Engineer: How does an antibody grip a greasy patch of helices edged with acidic side chains? That is the problem posed by this Hpt domain-containing protein from Planctomycetota.

The target sequence is: MPVPPNTPGPQSQQSPIVSEFASDPDMAELVALFVQEMPARLASLKASWQSQELSEVQRLAHQIKGASGGYGFSQVGSAAAALEKSLIALSEGSSRSSTDELRSKFDELISLCQRVRT

The starting Fv is: VH: QVQLVQSGAEVKKPGASVKVSCKASGYISPKDIINWVRQATGQGLEWMGGMVPGFEIAGYAQKFQGRVTMTTNTAISTAYMELSSLRSEDTAVYYCVRASFYSSGGSRNSYLDPWGQGTLVTVSS VL: QSVLTQPPSASGTPGQRVTISCSGSSSNIGRYYVSWYQQLPGTAPKLLIYSNNKRPSGVPDRFSGSKSGTSASLAIGGLQSEDEADYYCAARDGPSPLTGVFGGGTRLTVL

Computed backbone of the complex, before any changes:
């Protein structure tokens, strides 16, 4: 298993991403459930990527896309949508996306998911 | 108004599985929790679990842990409950129901409305 | 054994007031709101009371609910023959919003 690409340094710190609904009492507890579940989904994403099971990566990205917008994490939803779109195009033979471009979208999604907080 | 319409009655043998569907006639929001409740003939209501659609976050009553799986297909506004390793004691009417809620002090307090019409599952050899 | 305890039966004559108790604990009724459900024979349950004491549209005002400590009560005033049904209390139990518990149910007979 690869080690994380780097140890965080002072210049690589990133701010937490909180829900657009963080102050909505109707949503707060459900947002907390979403945030609590994210590490498990992130682990599944990473494992599927490592095993080159791209159809499973696509499925997981689809789930994250669908849920993130509803719980007020639109930035995460957009990144998941971009990854899903590239994976669908690749599976249909209709894209010229490079391996580097696909990896960049995956890394962006991973980075955003790691930052979600209540 | 949201209506919940369930799949039809099922007859199963012990050891089999059953999957009951529950289609919403309206929008299922991220705030909704879809719950499953069963009732054996002449018995009380038994809460089986609830599930937040989309991300499929489910919580199951301890009695059903390991035998029940709740899923959704949000594209068709449908929730599913699958119960495995069936035995005669699982003969019951199975209801899906939406948990509506009232927030107080940052906590959700829910009540169950509307209810589906129920699905009779009979387990017999 | 239900987590929420209700008497298994109750009875009254037309015009009387009947109460149905629901006893829980600090992990449910003591912390969360109570709802009540009426189930007529052969039908799905119907929401009767929510948020301890509120009635949805269409529920007559002779139905009322209350909560004190870890217990709740449903009161039916001006009892009518159509009130003969099974009644269930329910509440969230524990920290998860995804599950709850019902009382064992009370069969109300109108004599």
């Amino acid at each position: 298993m690869p080690v994380p690409p780097n140890t965080p340094g002072p210049q690589s710190q990133q701010s937490p991403i909180v829900s657009e609904f963080a102050s909505d009492p109707d949503m707060a507890e459900l947002v907390a459930l979403f945030v609590q579940e994210m590490p498990a989904r992130l682990a599944s994403l990473k494992a599927s990527w490592q095993s080159q099971e791209l159809s499973e990566v696509q499925r997981l990205a689809h789930q994250i896309k669908g849920a993130s917008g509803g719980y007020g994490f639109s930035q995460v939803g957009s990144a998941a949508a971009a990854l899903e779109k590239s994976l669908i195009a690749l599976s249909e033979g209709s894209s010229r996306s490079s391996t580097d471009e696909l990896r960049s979208k995956f890394d962006e999604l991973i980075s955003l998911c790691q930052r979600v907080r209540t | 108004q949201v209506q919940l319409v369930q799949s039809g009655a099922e007859v199963k043998k012990p050891g089999a599985s059953v999957k009951v569907s529950c289609k919403a006639s309206g929008y299922i929001s991220p705030k909704d929790i879809i719950n499953w409740v069963r009732q054996a003939t002449g018995q009380g209501l038994e809460w089986m679990g609830g599930m937040v659609p989309g991300f499929e976050i489910a919580g199951y009553a301890q009695k059903f842990q390991g035998r029940v799986t709740m899923t959704t297909n949000t594209a068709i506004s449908t929730a599913y409950m699958e119960l495995s390793s069936l035995r005669s004691e699982d003969t019951a009417v199975y209801y899906c129901v939406r948990a509506s809620f009232y927030s107080s002090g940052g906590s959700r307090n829910s009540y169950l409305d509307p209810w589906g019409q129920g699905t009779l599952v009979t387990v017999s050899s | 054994q239900s987590v929420l305890t209700q008497p298994p039966s109750a009875s009254g004559t037309p015009g009387q007031r009947v109460t149905i108790s629901c006893s829980g604990s600090s992990s449910n009724i003591g912390r969360y709101y109570v709802s009540w459900y009426q189930q007529l024979p052969g039908t799905a349950p119907k929401l009767l009371i929510y948020s301890n004491n509120k009635r949805p549209s269409g529920v007559p005002d002779r139905f009322s609910g209350s909560k004190s400590g870890t217990s709740a009560s449903l009161a039916i005033g001006g009892l009518q023959s159509e009130d003969e049904a099974d009644y269930y209390c329910a509440a969230r139990d524990g920290p998860s919003p995804l599950t709850g518990v019902f009382g064992g149910g009370t069969r109300l007979t109108v004599l």

Analyst: Every structure and outcome here is computed, not measured. Binder residues are marked HC or LC, for heavy or light chain, and all others are the target's. Numbering is sequential along each chain.

Engineer: HC Phe55 lies against Phe34, Glu37, Arg41, Gln63, Ile64 and Ala67, while HC Tyr102 has no lasting contact. What is the net effect of HC phenylalanine 55 to methionine plus HC tyrosine 102 to phenylalanine?

Analyst: Probably a loss in predicted binding. HC Met55 keeps a backbone hydrogen bond to Arg41 but lies against Leu33, Phe34 and Tyr71, and HC Phe102 grazes Asp26. Vacating the ring's pocket may be the cost, though the swaps aren't separated.

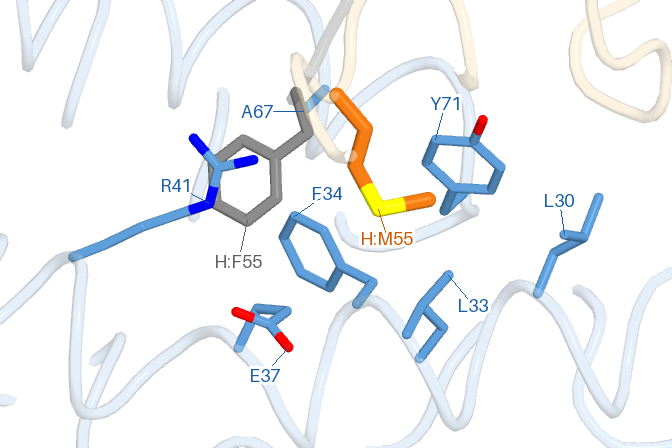
HC phenylalanine 55 (gray) to methionine (orange), with target residues including Phe34, Arg41 and Tyr71 in blue. Here and below, any dashes link polar atoms that lie close in one sampled model; the text counts only contacts that most of the models share.

Engineer: LC Pro97 rests on Glu29 and Leu33. Is binding better after LC proline 97 to histidine?

Analyst: No, it is predicted to be far worse. No reliable pose emerges, so contacts can't explain why.

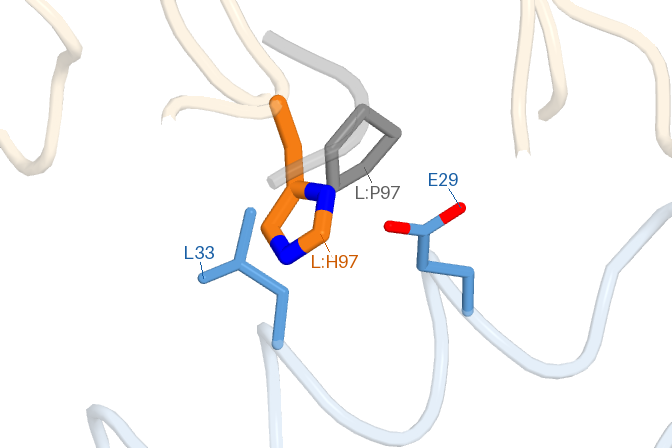
LC proline 97 to histidine, beside target Glu29 and Leu33.

Engineer: HC Lys31 touches Met27 and forms a salt bridge with Asp26. Would HC lysine 31 to histidine, with HC phenylalanine 55 to methionine in the pocket, be a step backward?

Analyst: Yes, predicted binding worsens sharply. This mutant can't be placed with confidence. Mostly neutral histidine would likely forfeit the salt bridge, but neither swap can be blamed alone.

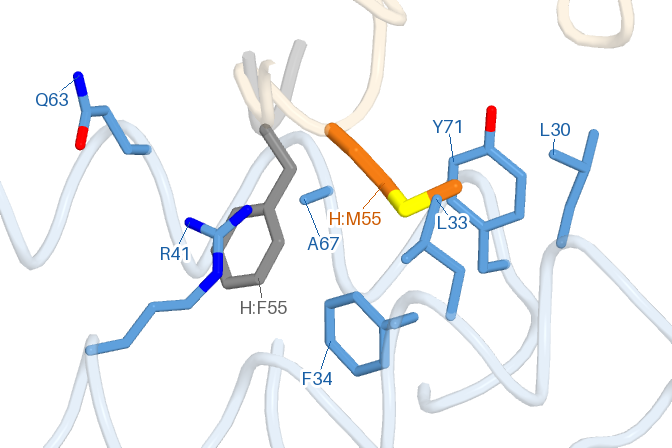
HC phenylalanine 55 to methionine, among target Phe34, Arg41 and Gln63.

Engineer: HC Val52 touches Tyr71. Does HC valine 52 to leucine weaken or strengthen the grip?

Analyst: It strengthens the modelled grip, and this mutant becomes the current lead. HC Leu52 meets Leu30 and Leu33 instead, suggesting that the longer side chain reaches the greasy helix face better. HC Ser107 also gains a hydrogen bond to Glu29, while HC Phe101 leaves Asp26.

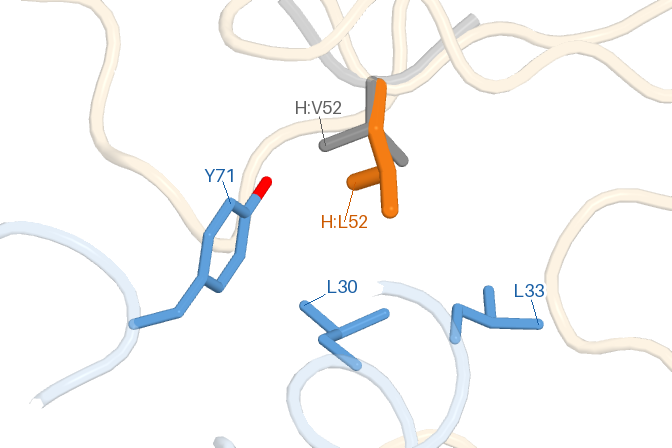
HC valine 52 to leucine, with target Leu30, Leu33 and Tyr71.

Engineer: HC Phe101 now sits on Leu30. What comes of HC phenylalanine 101 to histidine together with the pocket swap, HC phenylalanine 55 to methionine?

Analyst: Decline, predicted to be steep. HC Met55 again shifts toward Leu33 and Tyr71, HC His101 only brushes Asp26, and HC Leu52 loses Leu33. Nonpolar packing seems to suffer in several places.

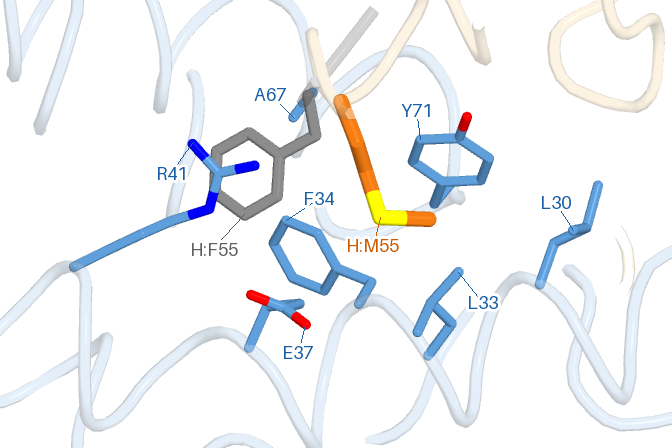
HC phenylalanine 55 to methionine, near target Leu33, Phe34 and Tyr71.

Engineer: What is the net effect of changing only that pocket residue, HC phenylalanine 55 to methionine?

Analyst: A net loss in computed binding. Methionine favors Leu33, Phe34 and Tyr71, and both HC Leu52 and LC Leu98 lose Leu33. The drop is milder than the pair's, suggesting that HC His101 adds harm in that setting.

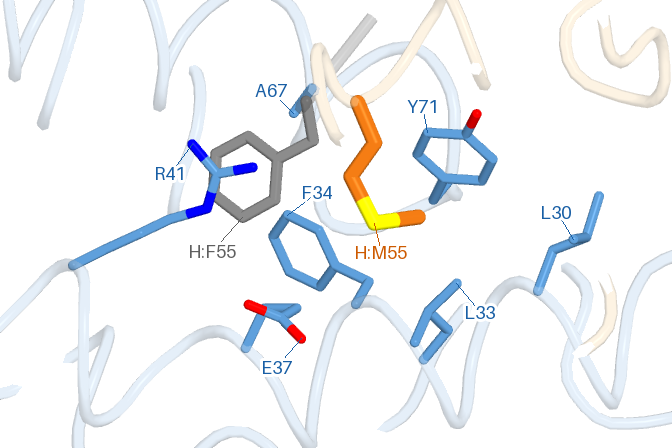
HC phenylalanine 55 to methionine, with target Leu33, Glu37 and Ala67.

Engineer: In the same pocket, would HC phenylalanine 55 to valine be a step backward?

Analyst: Yes, a large one by prediction. There is no trustworthy pose, but valine is plausibly too short to replace the ring.

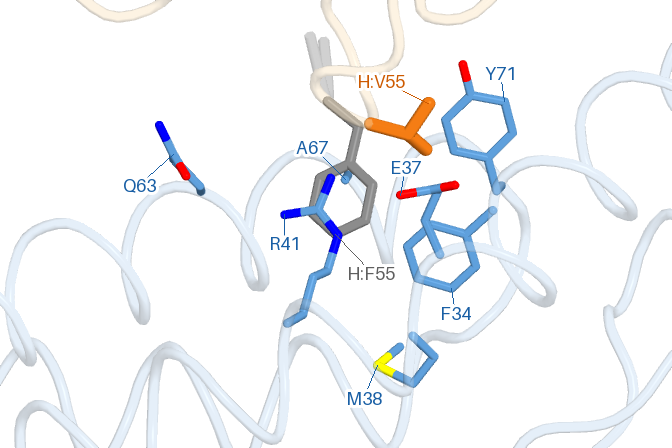
HC phenylalanine 55 to valine, among target Phe34, Met38 and Arg41.

Engineer: Does HC lysine 31 to tyrosine, replacing the partner of Asp26 and Met27, loosen or tighten the hold?

Analyst: It greatly loosens the predicted hold. Tyrosine touches Met27, Leu30, Gly70 and Tyr71 and hydrogen-bonds to the Gly70 backbone. But the salt bridge goes, HC Pro30 loses its packing against Gly70 and Tyr71, and HC Leu52 loses Leu33. The ring apparently sacrifices a charge pair and displaces its neighbor.

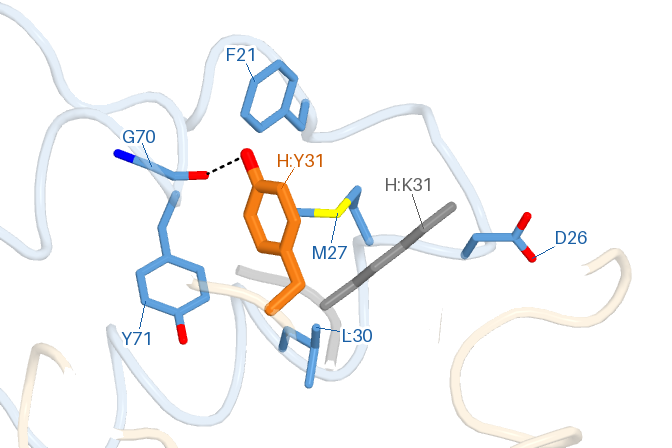
HC lysine 31 to tyrosine, with target Asp26, Met27, Gly70 and Tyr71.

Engineer: HC Ile57 leans on Leu33 and Glu37. What verdict describes HC isoleucine 57 to methionine?

Analyst: Decline, in predicted binding. Methionine keeps both partners, yet HC Leu52 loses Leu33. The stiffer, branched isoleucine may support the local packing better.

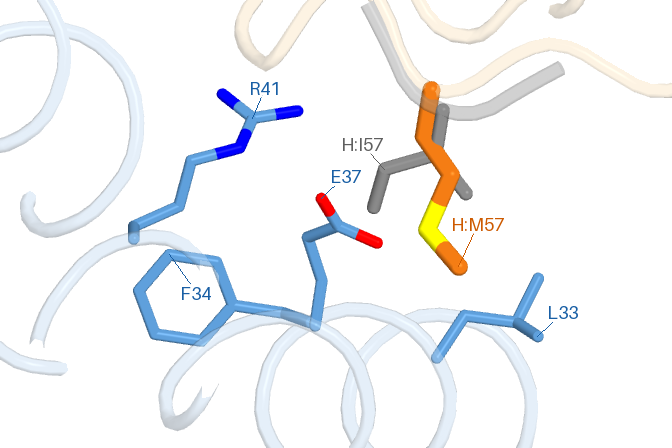
HC isoleucine 57 to methionine, beside target Leu33 and Glu37.

Engineer: HC Gly54 just skims Gln63 and Ala67. What is the net result of HC glycine 54 to phenylalanine with HC phenylalanine 55 to methionine next door?

Analyst: No net effect is predicted. Both new side chains reach Tyr71, with methionine also on Leu33 and Phe34. HC Glu56 gains Gln63 and HC Ser103 a backbone bond to Asp26, while HC Leu52 and LC Leu98 lose Leu33. The added ring seems to offset methionine's cost.

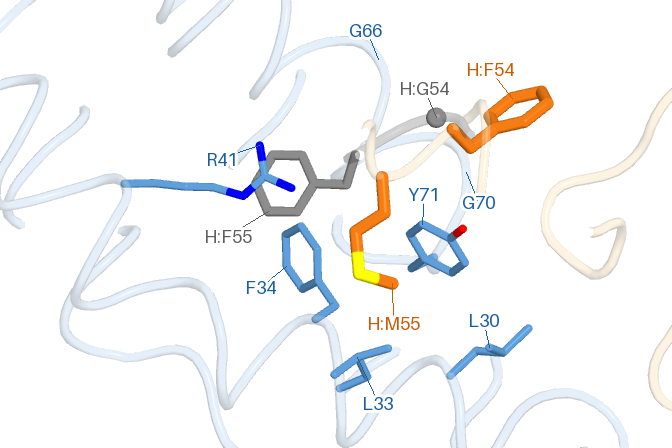
HC glycine 54 to phenylalanine and HC phenylalanine 55 to methionine, near target Phe34, Gly70 and Tyr71.

Engineer: Is binding better with only HC glycine 54 to phenylalanine?

Analyst: Better, yes, as modelled, and it joins HC Leu52 in the current lead. The ring settles on Ala67, probably covering surface that glycine leaves bare.

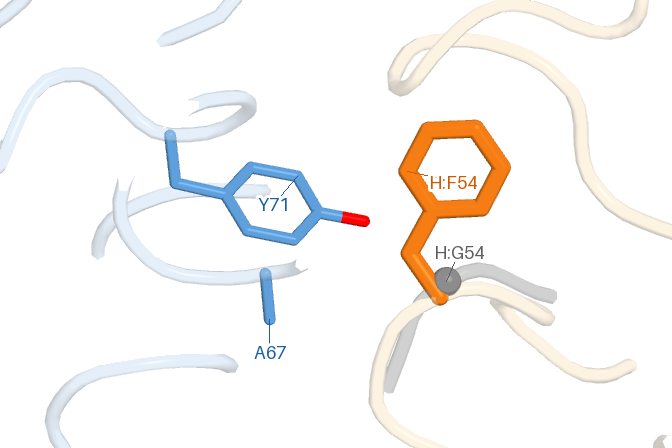
HC glycine 54 to phenylalanine, with target Ala67 and Tyr71.

Engineer: HC Phe101 touches Leu30, and HC Arg108 now has no stable partner. Would HC phenylalanine 101 to histidine plus HC arginine 108 to glycine be a setback?

Analyst: No, a predicted step forward, and both swaps are kept. HC His101 retains Leu30 and hydrogen-bonds to Glu29 and the Asp26 backbone. HC Gly108 grazes Glu29, HC Ser103 engages Pro25 and Asp26, and HC Ser107 loses its Glu29 bond. Glycine may let the loop seat histidine against the acidic edge, but neither swap earns the credit alone.

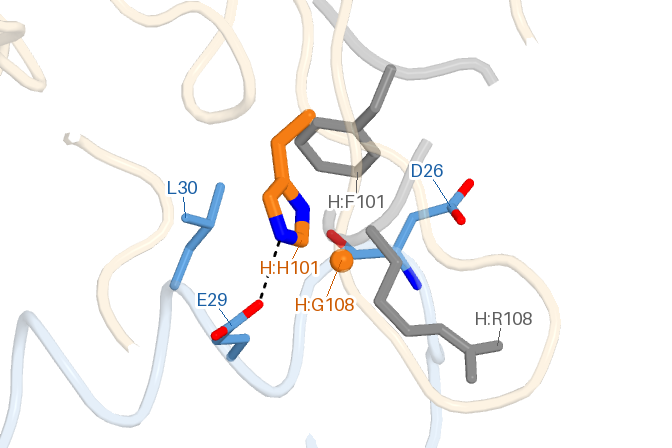
HC phenylalanine 101 to histidine and HC arginine 108 to glycine, the old binder overlaid on the new pose, by target Asp26, Glu29 and Leu30.

Engineer: LC Pro97 still contacts Glu29 and Leu33. In this background, does LC proline 97 to histidine weaken or strengthen the grip?

Analyst: It weakens the computed grip. Histidine keeps both partners and hydrogen-bonds to Glu29, and HC Lys31 gains Leu30, so contacts don't explain the loss. Proline's rigidity may matter to the loop.

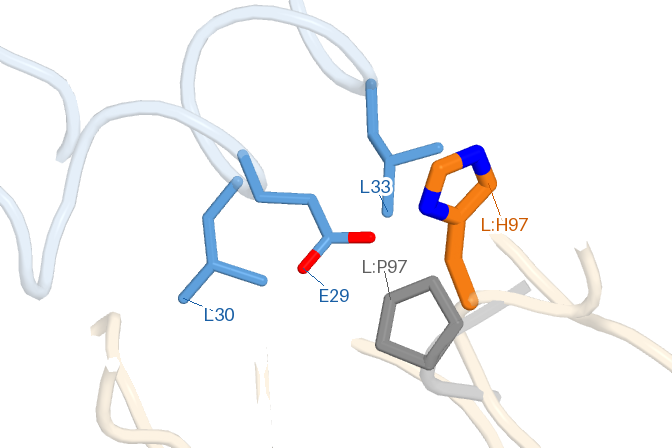
LC proline 97 to histidine, near target Glu29, Leu30 and Leu33.

Engineer: The pocket around HC Phe55 now includes Met38. What does HC phenylalanine 55 to valine bring here?

Analyst: Decline, and the predicted drop is large. Valine touches Phe34, Ala67 and Tyr71 and keeps the backbone bond to Arg41, but misses Glu37, Met38, Gln63 and Ile64. That bond apparently can't compensate for an underfilled pocket.

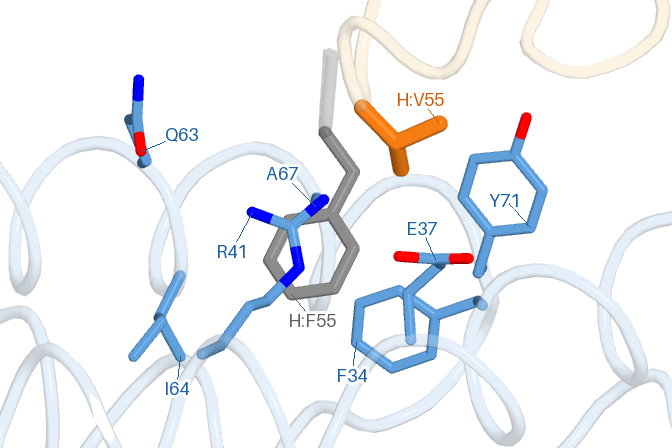
HC phenylalanine 55 to valine, among target Phe34, Arg41, Ile64 and Ala67.

Engineer: HC Lys31 still pairs with Asp26 and touches Met27. What is the net effect of HC lysine 31 to arginine?

Analyst: Essentially none is predicted, so lysine stays. Arginine preserves those contacts and adds Leu30. The shared positive charge is likely what counts.

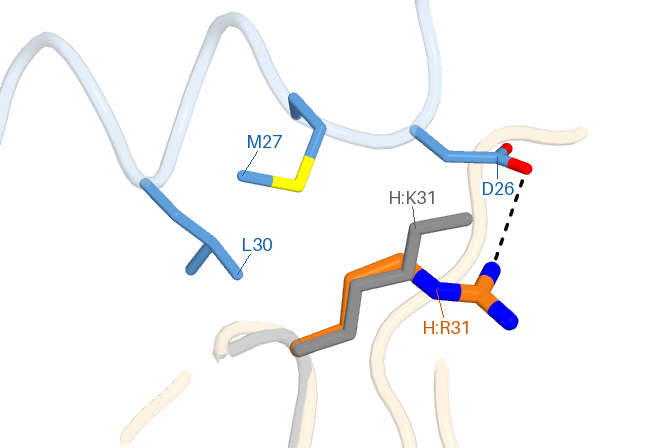
HC lysine 31 to arginine, with target Asp26, Met27 and Leu30.

Engineer: HC Ser103 rests on Pro25 and makes a backbone hydrogen bond with Asp26. Is binding better after HC serine 103 to asparagine?

Analyst: Not better; predicted binding is about unchanged, and serine stays. Asparagine makes the same contacts, perhaps because a backbone bond depends little on the side chain.

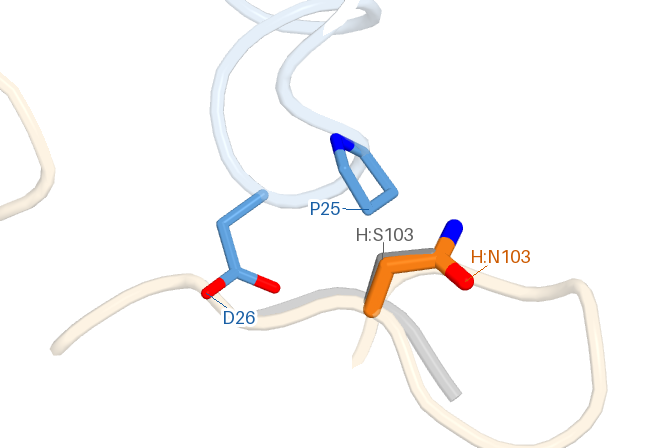
HC serine 103 to asparagine, beside target Pro25 and Asp26.

Engineer: Which design is best overall?

Analyst: The one carrying HC Leu52, HC Phe54, HC His101 and HC Gly108. It is predicted to bind far better than the start, with a confidently modelled interface.

Its sequence is: VH: QVQLVQSGAEVKKPGASVKVSCKASGYISPKDIINWVRQATGQGLEWMGGMLPFFEIAGYAQKFQGRVTMTTNTAISTAYMELSSLRSEDTAVYYCVRASHYSSGGSGNSYLDPWGQGTLVTVSS VL: QSVLTQPPSASGTPGQRVTISCSGSSSNIGRYYVSWYQQLPGTAPKLLIYSNNKRPSGVPDRFSGSKSGTSASLAIGGLQSEDEADYYCAARDGPSPLTGVFGGGTRLTVL

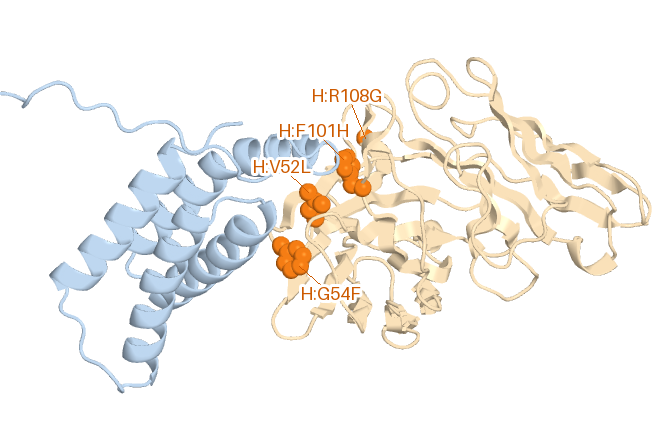
The final complex, with the target pale blue, the binder pale orange and the changed side chains as orange spheres.

Engineer: So what does this target want from a binder?

Analyst: The predictions favor a nonpolar center: an aromatic ring at HC 55 filling the pocket between Phe34 and Ile64, another at HC 54 over Ala67, and leucine at HC 52 on Leu30. HC Ile57, LC Pro97 and LC Leu98 cover Leu33, while HC Pro30 holds Gly70 and Tyr71.

Along the acidic edge, they favor lysine or arginine at HC 31 for Asp26, and hydrogen-bonding HC His101 in combination with HC Gly108, while LC Arg92 pairs with Glu29. They disfavor methionine or valine at HC 55, methionine at HC 57, histidine at LC 97, and giving up the charge at HC 31, even in exchange for new contacts.